# Shaping a minibinder against a flavin reductase-like protein

The binder covered a patch of strands, helices and loops on a flavin reductase like domain-containing protein from Caulobacterales. This surface mixed charged, polar and nonpolar side chains.

Target sequence: MADGTAAASELPGDACEVVRLWPPVDEIAFRDGLAKLASGVAVVACWTPDGPRGLLVSSVTGLSSDPPRILFCVRKAAAAHGALLAAEAVSLSILADGDGLEAERFSRSDLAPERFGPESWTLEPLSPPDYREALVSLSGPVCCRIDAATHTIFILDVSGARARQGDPLVYFERGFRNLA

Starting 74-residue binder: SEAAMRELLKTPFFREVEREFLRREREARREDAEDDAITYDEYLEIAREIAGGEVDVDANEEGLKNLYFDLVEY

Structure prediction before any mutation:
């Protein structure tokens, strides 16, 4: 236990010592290690009253098949975070090896005006924005939002799915890569 | 090369950029849902301040792009 405002760290069972039994690792060391976890990348997108919003994520994982669920994590400091908190439905567009430009568009805030071009995105008001060339397009309502301090975990109940032939875009060692 | 990029991001310049970004992001709060807490342009300004004319920021553009996504993802 970490005590609140009034309690001293010297409480019975010394809450400060218990809290510190498992101290966090150095942040830089953790980030270096985490970079070795290869992942796919996806654009998560939703509507707001002022237009579509989205961002690139690599913290994506399938959760279960029955019910069909996938989760993704979004940093609270990200511009699209508020839109995703408010959205009823979200699309998750898994990127293919030819999608480096889309990955760049959705990972860099200065490229936000280039996002959601109608040549590549289906922008219909009753469905989340959909990347037509996605390797896999998943969509549906958000069933759970879990506050994880710096991030929110979003669990998506998948009600729409579409996949095509192709190979994924991979994120590994802080770089975008294709399968060999 | 991939191996060269991995080692480049561990050099003092990139480490200093990484540390400064993380420090400033923890201090920054933005209510505007349209922008990240630290935008890519602001990130490049941090990199230029750290470079101080001794590191060619344009020559390191690929590394800076790669580092940025990692920084804003986690």
């Amino acid at each position: 236990m970490a005590d609140g405002t009034a309690a001293a760290s010297e409480l019975p069972g010394d809450a400060c010592e218990v809290v510190r039994l498992w101290p966090p690792v150095d942040e830089i060391a953790f980030r270096d290690g985490l970079a070795k976890l290869a992942s796919g990348v996806a654009v998560v997108a939703c509507w707001t009253p002022d237009g579509p919003r989205g961002l690139l994520v690599s913290s994506v994982t399938g959760l279960s098949s029955d019910p069909p669920r996938i989760l993704f994590c979004v940093r609270k400091a990200a511009a699209a975070h508020g839109a995703l908190l408010a959205a009823e439905a979200v699309s998750l567009s898994i990127l293919a090896d030819g999608d480096g430009l889309e990955a760049e568009r959705f990972s860099r805030s200065d490229l936000a005006p280039e996002r959601f071009g109608p040549e590549s995105w289906t922008l219909e008001p009753l469905s989340p924005p959909d990347y037509r060339e996605a390797l896999v397009s998943l969509s549906g309502p958000v069933c759970c939002r879990i506050d994880a301090a710096t991030h929110t975990i979003f669990i998506l109940d998948v009600s729409g799915a579409r996949a095509r032939q192709g190979d994924p875009l991979v994120y590994f060692e802080r770089g975008f890569r294709n399968l060999a | 090369s991939e191996a060269a990029m991995r080692e480049l991001l561990k050099t003092p310049f990139f480490r200093e950029v990484e540390r400064e970004f993380l420090r400033r992001e923890r201090e920054a709060r933005r209510e505007d849902a349209e922008d990240d807490a630290i935008t890519y342009d602001e990130y490049l300004e941090i990199a230029r301040e750290i470079a101080g004319g001794e590191v060619d920021v344009d020559a390191n553009e690929e590394g800076l792009k790669n580092l940025y996504f990692d920084l804003v993802e986690y």

All structures and binding effects described here were computed, and none was measured. Each variant was built on the baseline, the best design up to that point, and compared with it. Edited residues belong to the binder, and their contact partners to the target.

## Helices 2 and 4 and the connecting loop

N66Y replaced a helix 4 asparagine that grazed target Y171, R174 and G175. With this edit, predicted affinity stayed where it was. The tyrosine rested on R174 and G175, apparently adding little, and was not kept.

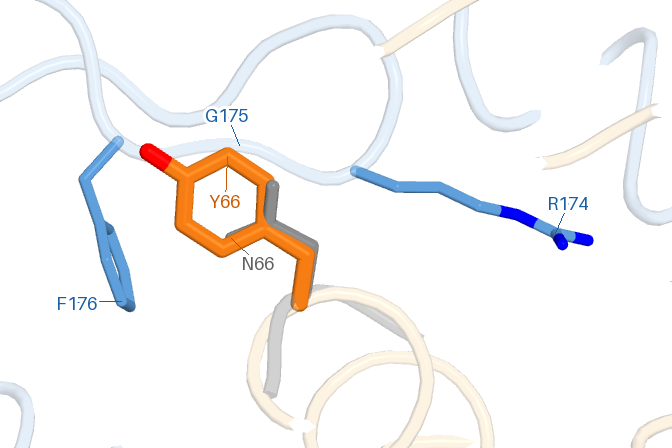
N66Y beside target R174, G175 and F176, with the old side chain gray, the new one orange and target residues blue. Only one of the repeated predictions is pictured each time, with dashes for its possible hydrogen bonds; the discussion ignores those that don't recur across predictions.

L22A shortened a helix 2 leucine lying against target E27 and R31. In this variant, modelled binding was as strong as in the baseline. Alanine only brushed E27, suggesting that the leucine's packing mattered little. The baseline stood.

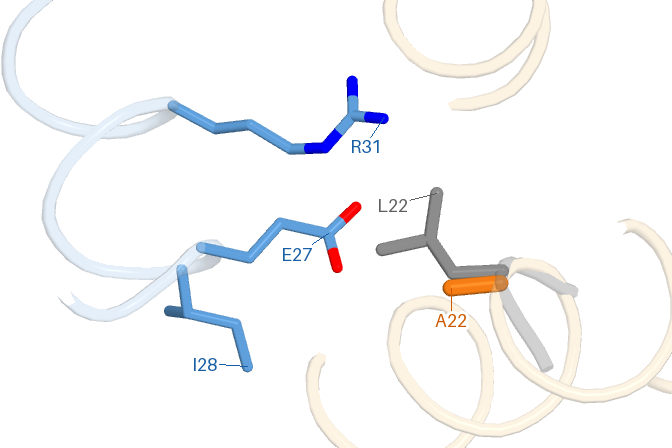
L22A near target E27, I28 and R31.

D36L/F69V changed a loop aspartate that skimmed target A77 and a helix 4 phenylalanine seated on L56, V57, S58, S107, Y171 and F176. Of baseline and variant, neither was predicted to bind better. Leucine packed on A77, while valine retained S107 and Y171. The large ring seemed dispensable, although the edits could have offset each other. Neither was kept.

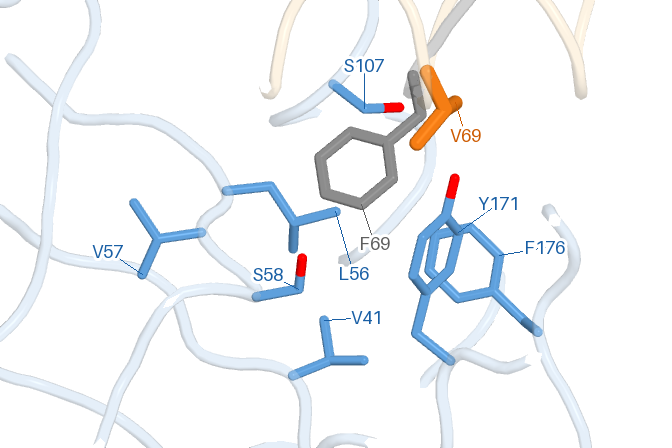
F69V among target L56, V57, S58, S107, Y171 and F176.

F69I changed the same phenylalanine alone. With it in place, predicted binding was stronger than for the baseline, and the edit was carried forward. Isoleucine packed only on target S107 and F176, while binder E18 gained a salt bridge to target R31. A compact branched side chain may have let the binder settle more comfortably.

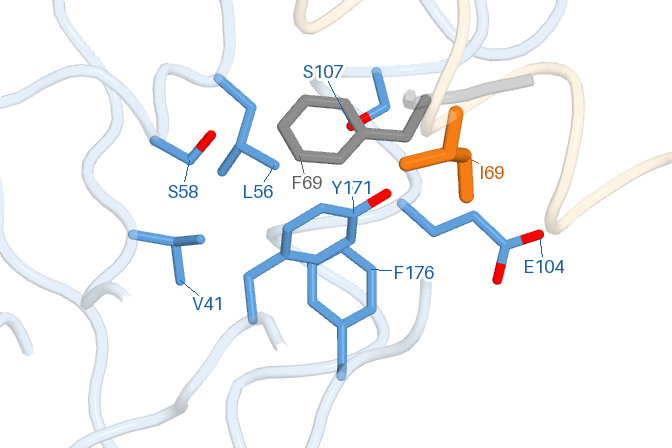
F69I with target S107, Y171 and F176.

R19I/D70W replaced a helix 2 arginine resting on target I28 and a helix 4 aspartate that formed salt bridges with R31 and R174 and a hydrogen bond with Y171. For predicted binding, the pair was harmful. Isoleucine still touched I28, and tryptophan spread over R31, L34, A35, Y171 and R174. Removing a negative charge between arginines probably cost more than the packing returned, though neither edit was tested alone.

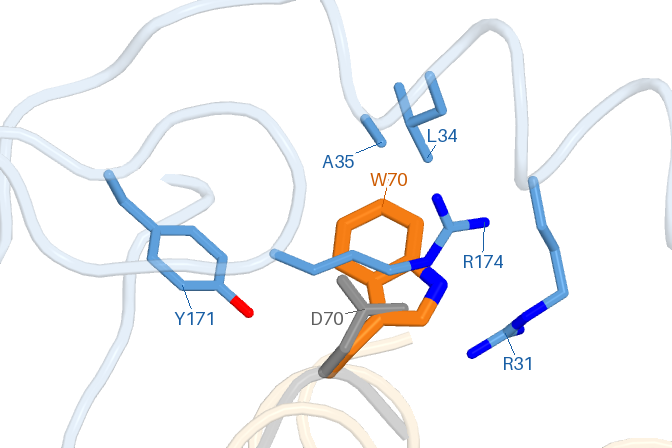
D70W among target R31, L34, A35, Y171 and R174.

E73L replaced a helix 4 glutamate that lay on target V57 and S58 and hydrogen-bonded to the latter. With this edit, predicted affinity rose, and the variant became the baseline. Leucine packed on L56, V57, S58 and Y171. Burying a charge is costly, so this largely nonpolar strand surface likely suited leucine better.

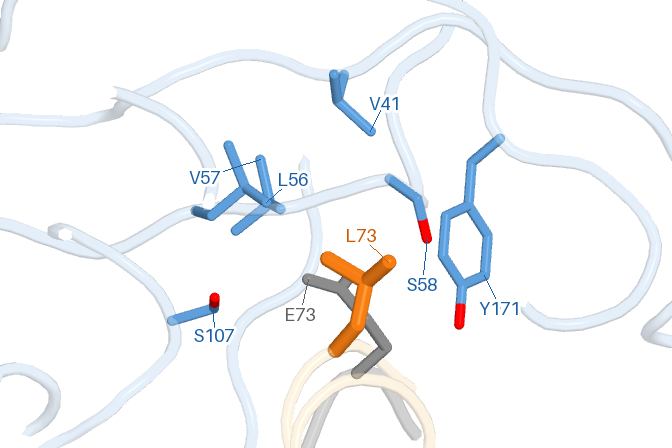
E73L against target L56, V57, S58 and Y171.

## The rim of the interface

N66Q lengthened the asparagine at the edge of target R174. In this variant, computed binding was as strong as in the baseline, which was retained. Glutamine hydrogen-bonded to the R174 backbone, perhaps merely replacing a bond to water.

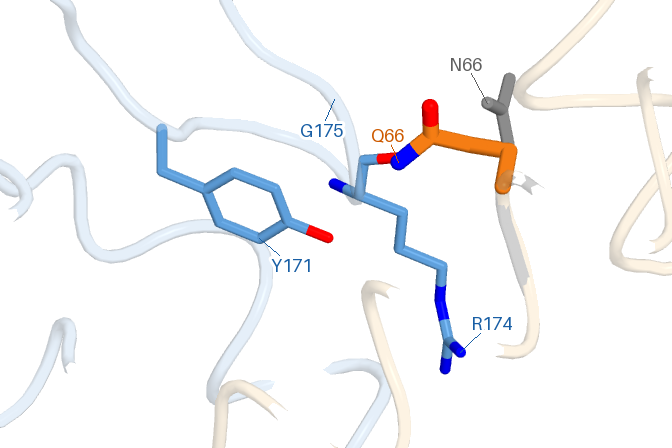
N66Q near target Y171, R174 and G175.

D35L changed a loop aspartate in glancing contact with target A77 and A79. Neither variant nor baseline was the better predicted binder. Leucine stayed just as peripheral, probably burying little surface, and was set aside.

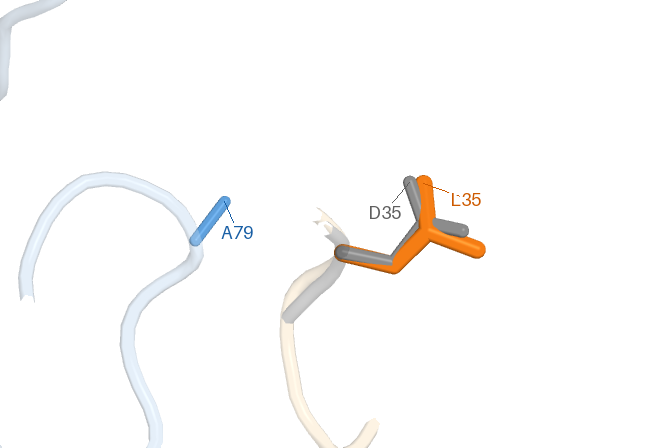
D35L beside target A79.

L22F/Y68Q altered the leucine on target E27 and a helix 4 tyrosine that packed on R108 and hydrogen-bonded to S109. With both in place, predicted binding was far weaker than for the baseline. Phenylalanine reached E27, I28 and R31, but glutamine scarcely met the stretch from S107 to D110. Losing the ring against R108 is a plausible cause, although added bulk at binder position 22 may have contributed.

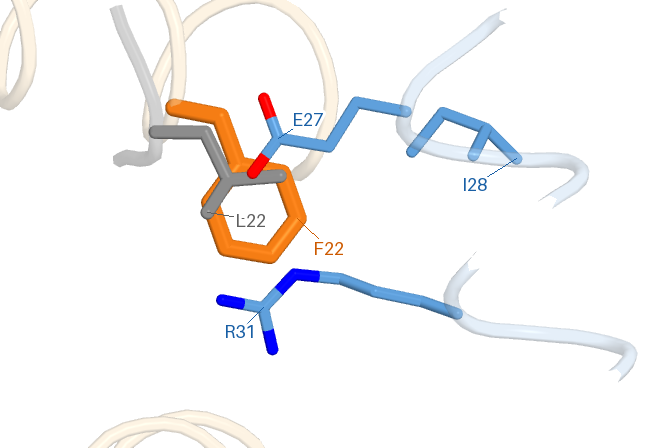
L22F beside target E27, I28 and R31.

L9F/E34D changed a helix 1 leucine on target R174 and a loop glutamate near the like-charged D50. For modelled binding, the pair was inconsequential and was not kept. Phenylalanine stayed on R174. Aspartate gained a salt bridge to R53 but remained near D50, possibly limiting any benefit.

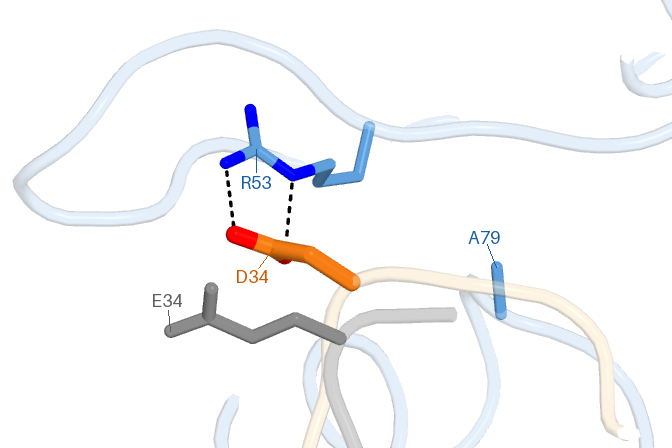
E34D with target R53 and A79.

E25W/D36L replaced a helix 2 glutamate, which paired with target R75 and touched A77, and the loop aspartate, now hydrogen-bonded to the A79 backbone. With these edits, predicted affinity fell. Tryptophan lay on R75 and A77, while leucine hardly reached A77. Since D36L had appeared in a neutral pair earlier, the lost salt bridge is the likelier cause.

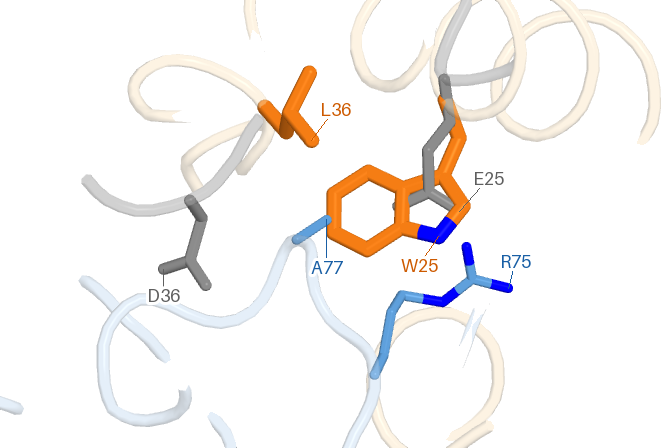
E25W/D36L near target R75 and A77, with the old binder laid onto the new pose.

A33W/L71Y enlarged a loop alanine that skimmed target A79 and a helix 4 leucine that grazed R31 and R75. In this variant, modelled binding was weaker than in the baseline. Tryptophan packed on T48, R53 and A83, and tyrosine on R75. Binder R30 and Y68 lost hydrogen bonds to target K76 and S109, respectively, so the extra bulk may have shifted the fit.

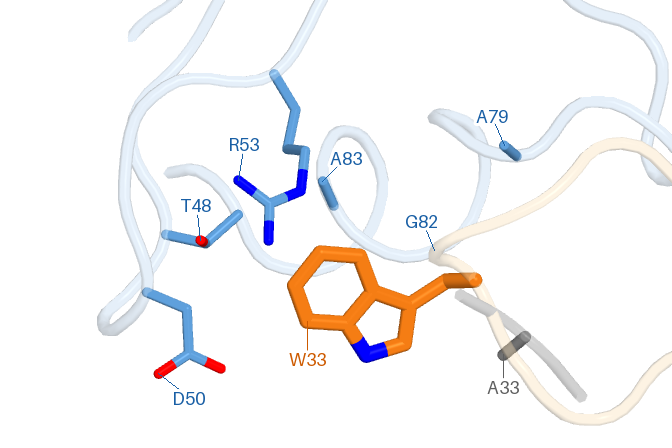
A33W among target T48, R53, A79 and A83.

## The strand surface and its flanking loops

L73M exchanged the leucine on target L56, V57, S58 and Y171. Of the two designs, neither was predicted to bind better, and leucine stayed. Methionine kept those contacts and added F176, suggesting that a flexible nonpolar chain could do the same job.

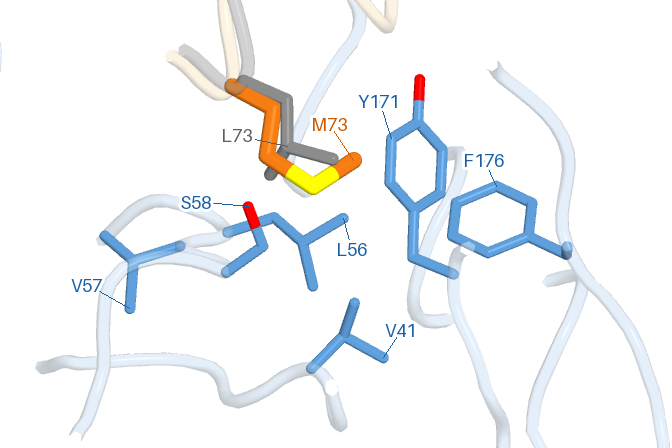
L73M among target L56, V57, S58, Y171 and F176.

D36Y replaced the aspartate bonded to the target A79 backbone. With it in place, expected binding was about the same as for the baseline. Tyrosine leaned on A77, seemingly an even trade of a hydrogen bond for packing, and was not adopted.

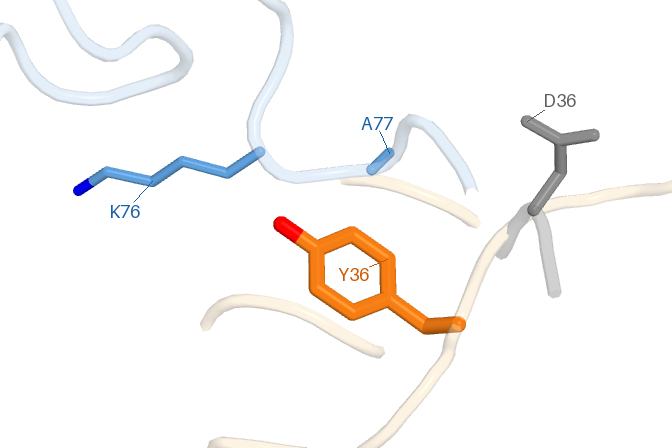
D36Y near target K76 and A77, with the old binder laid onto the new pose.

R30L removed a helix 2 arginine that touched target A77 and hydrogen-bonded to the backbones of K76 and A78. For predicted binding, the edit was inconsequential, and the baseline stood. Leucine packed on K76 and A77, perhaps compensating for the lost bonds.

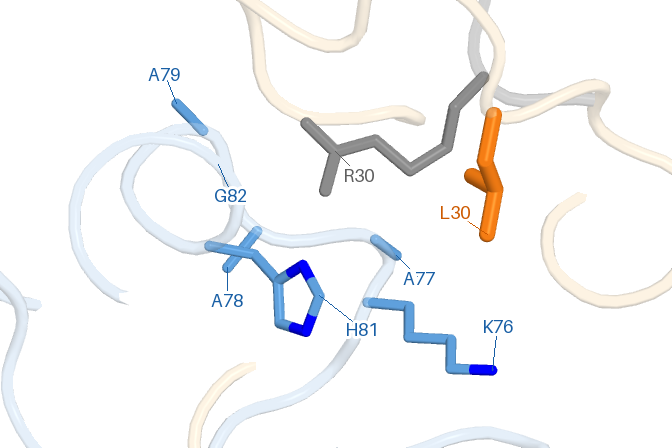
R30L beside target K76, A77 and A78.

A37E/Y74R changed a loop alanine, which rested on target A77 and shared a backbone hydrogen bond with it, and the terminal tyrosine, which lay on L34 and Y171 and bonded through its backbone to H151. With this pair, predicted affinity rose, and both edits joined the baseline. Both backbone bonds survived. Glutamate packed on A79 and hydrogen-bonded to its backbone, while arginine kept the tyrosine's packing partners and bonded to the L37 backbone. Either new anchor could explain the gain.

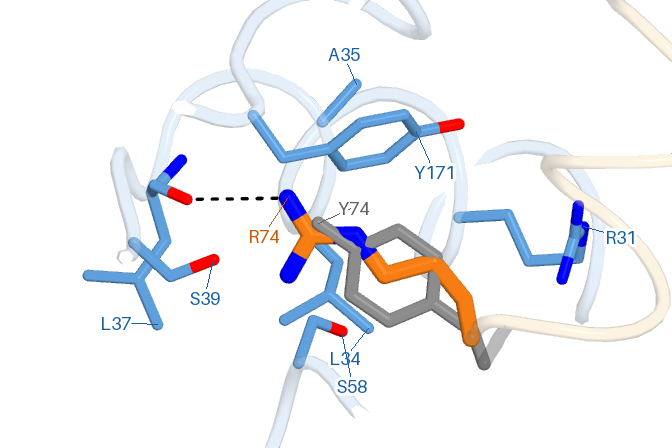
Y74R among target L34, L37 and Y171.

R6Y/F21Y altered a helix 1 arginine on target E173 and a helix 2 phenylalanine with no lasting target contact. In this variant, computed binding was as strong as in the baseline. Binder Y6 covered target A35, E173 and R174, while binder Y21 only brushed target R75. The wider contact brought no evident benefit, and neither edit was kept.

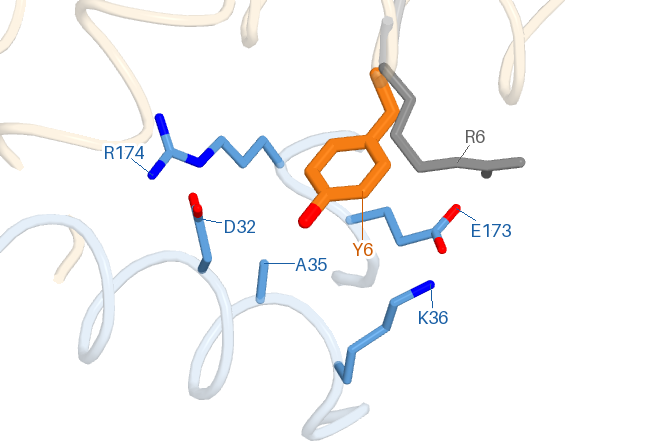
R6Y near target A35, E173 and R174.

L73F put a ring in place of the leucine on target L56, V57, S58 and Y171. Of the two designs, the better predicted binder was the baseline. Phenylalanine kept those partners and reached V41, but binder D70 lost its packing on target Y171. The rigid ring may have crowded a site that accepted leucine and methionine.

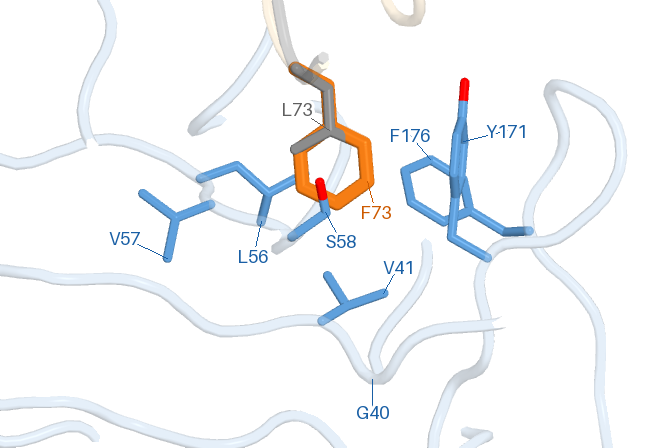
L73F among target V41, L56, V57, S58 and Y171.

## The interface as a whole

The best design carried A37E/F69I/E73L/Y74R. It was predicted to bind far better than the start, and its interface was modelled with confidence.

Final sequence: SEAAMRELLKTPFFREVEREFLRREREARREDAEDDEITYDEYLEIAREIAGGEVDVDANEEGLKNLYIDLVLR

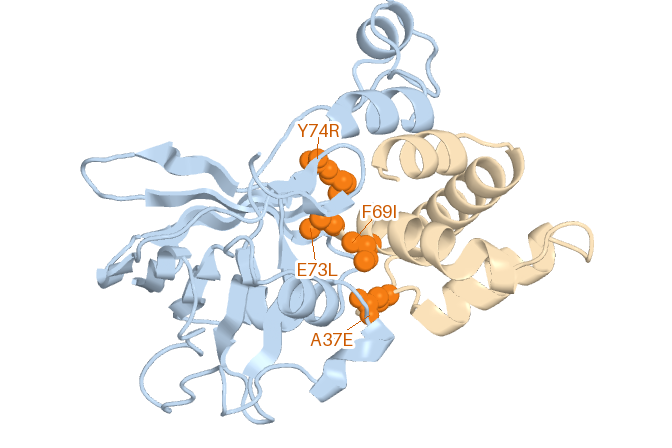
The final complex, with the target pale blue, the binder pale orange and side chains that differ from the start as orange spheres.

The predictions favored medium-sized nonpolar side chains on binder helix 4: isoleucine at 69 against target S107 and F176, and leucine or methionine at 73 against target L56, V57, S58 and Y171. They also favored binder E37 and R74 as a pair, with long polar side chains reaching the target's backbone.

Evidence from paired edits, which is less certain, favored keeping acidic binder residues at 25, facing target R75, and at 70, between target R31 and R174. The same held for binder Y68 against target R108. Binder positions 30, 35, 36 and 66 tolerated the single edits tried.

The predictions argued against glutamate at 73, phenylalanine at 69 or 73, and large rings added together at 33 and 71. Throughout, a side chain's fit and charge appeared to matter more than how many target residues it touched.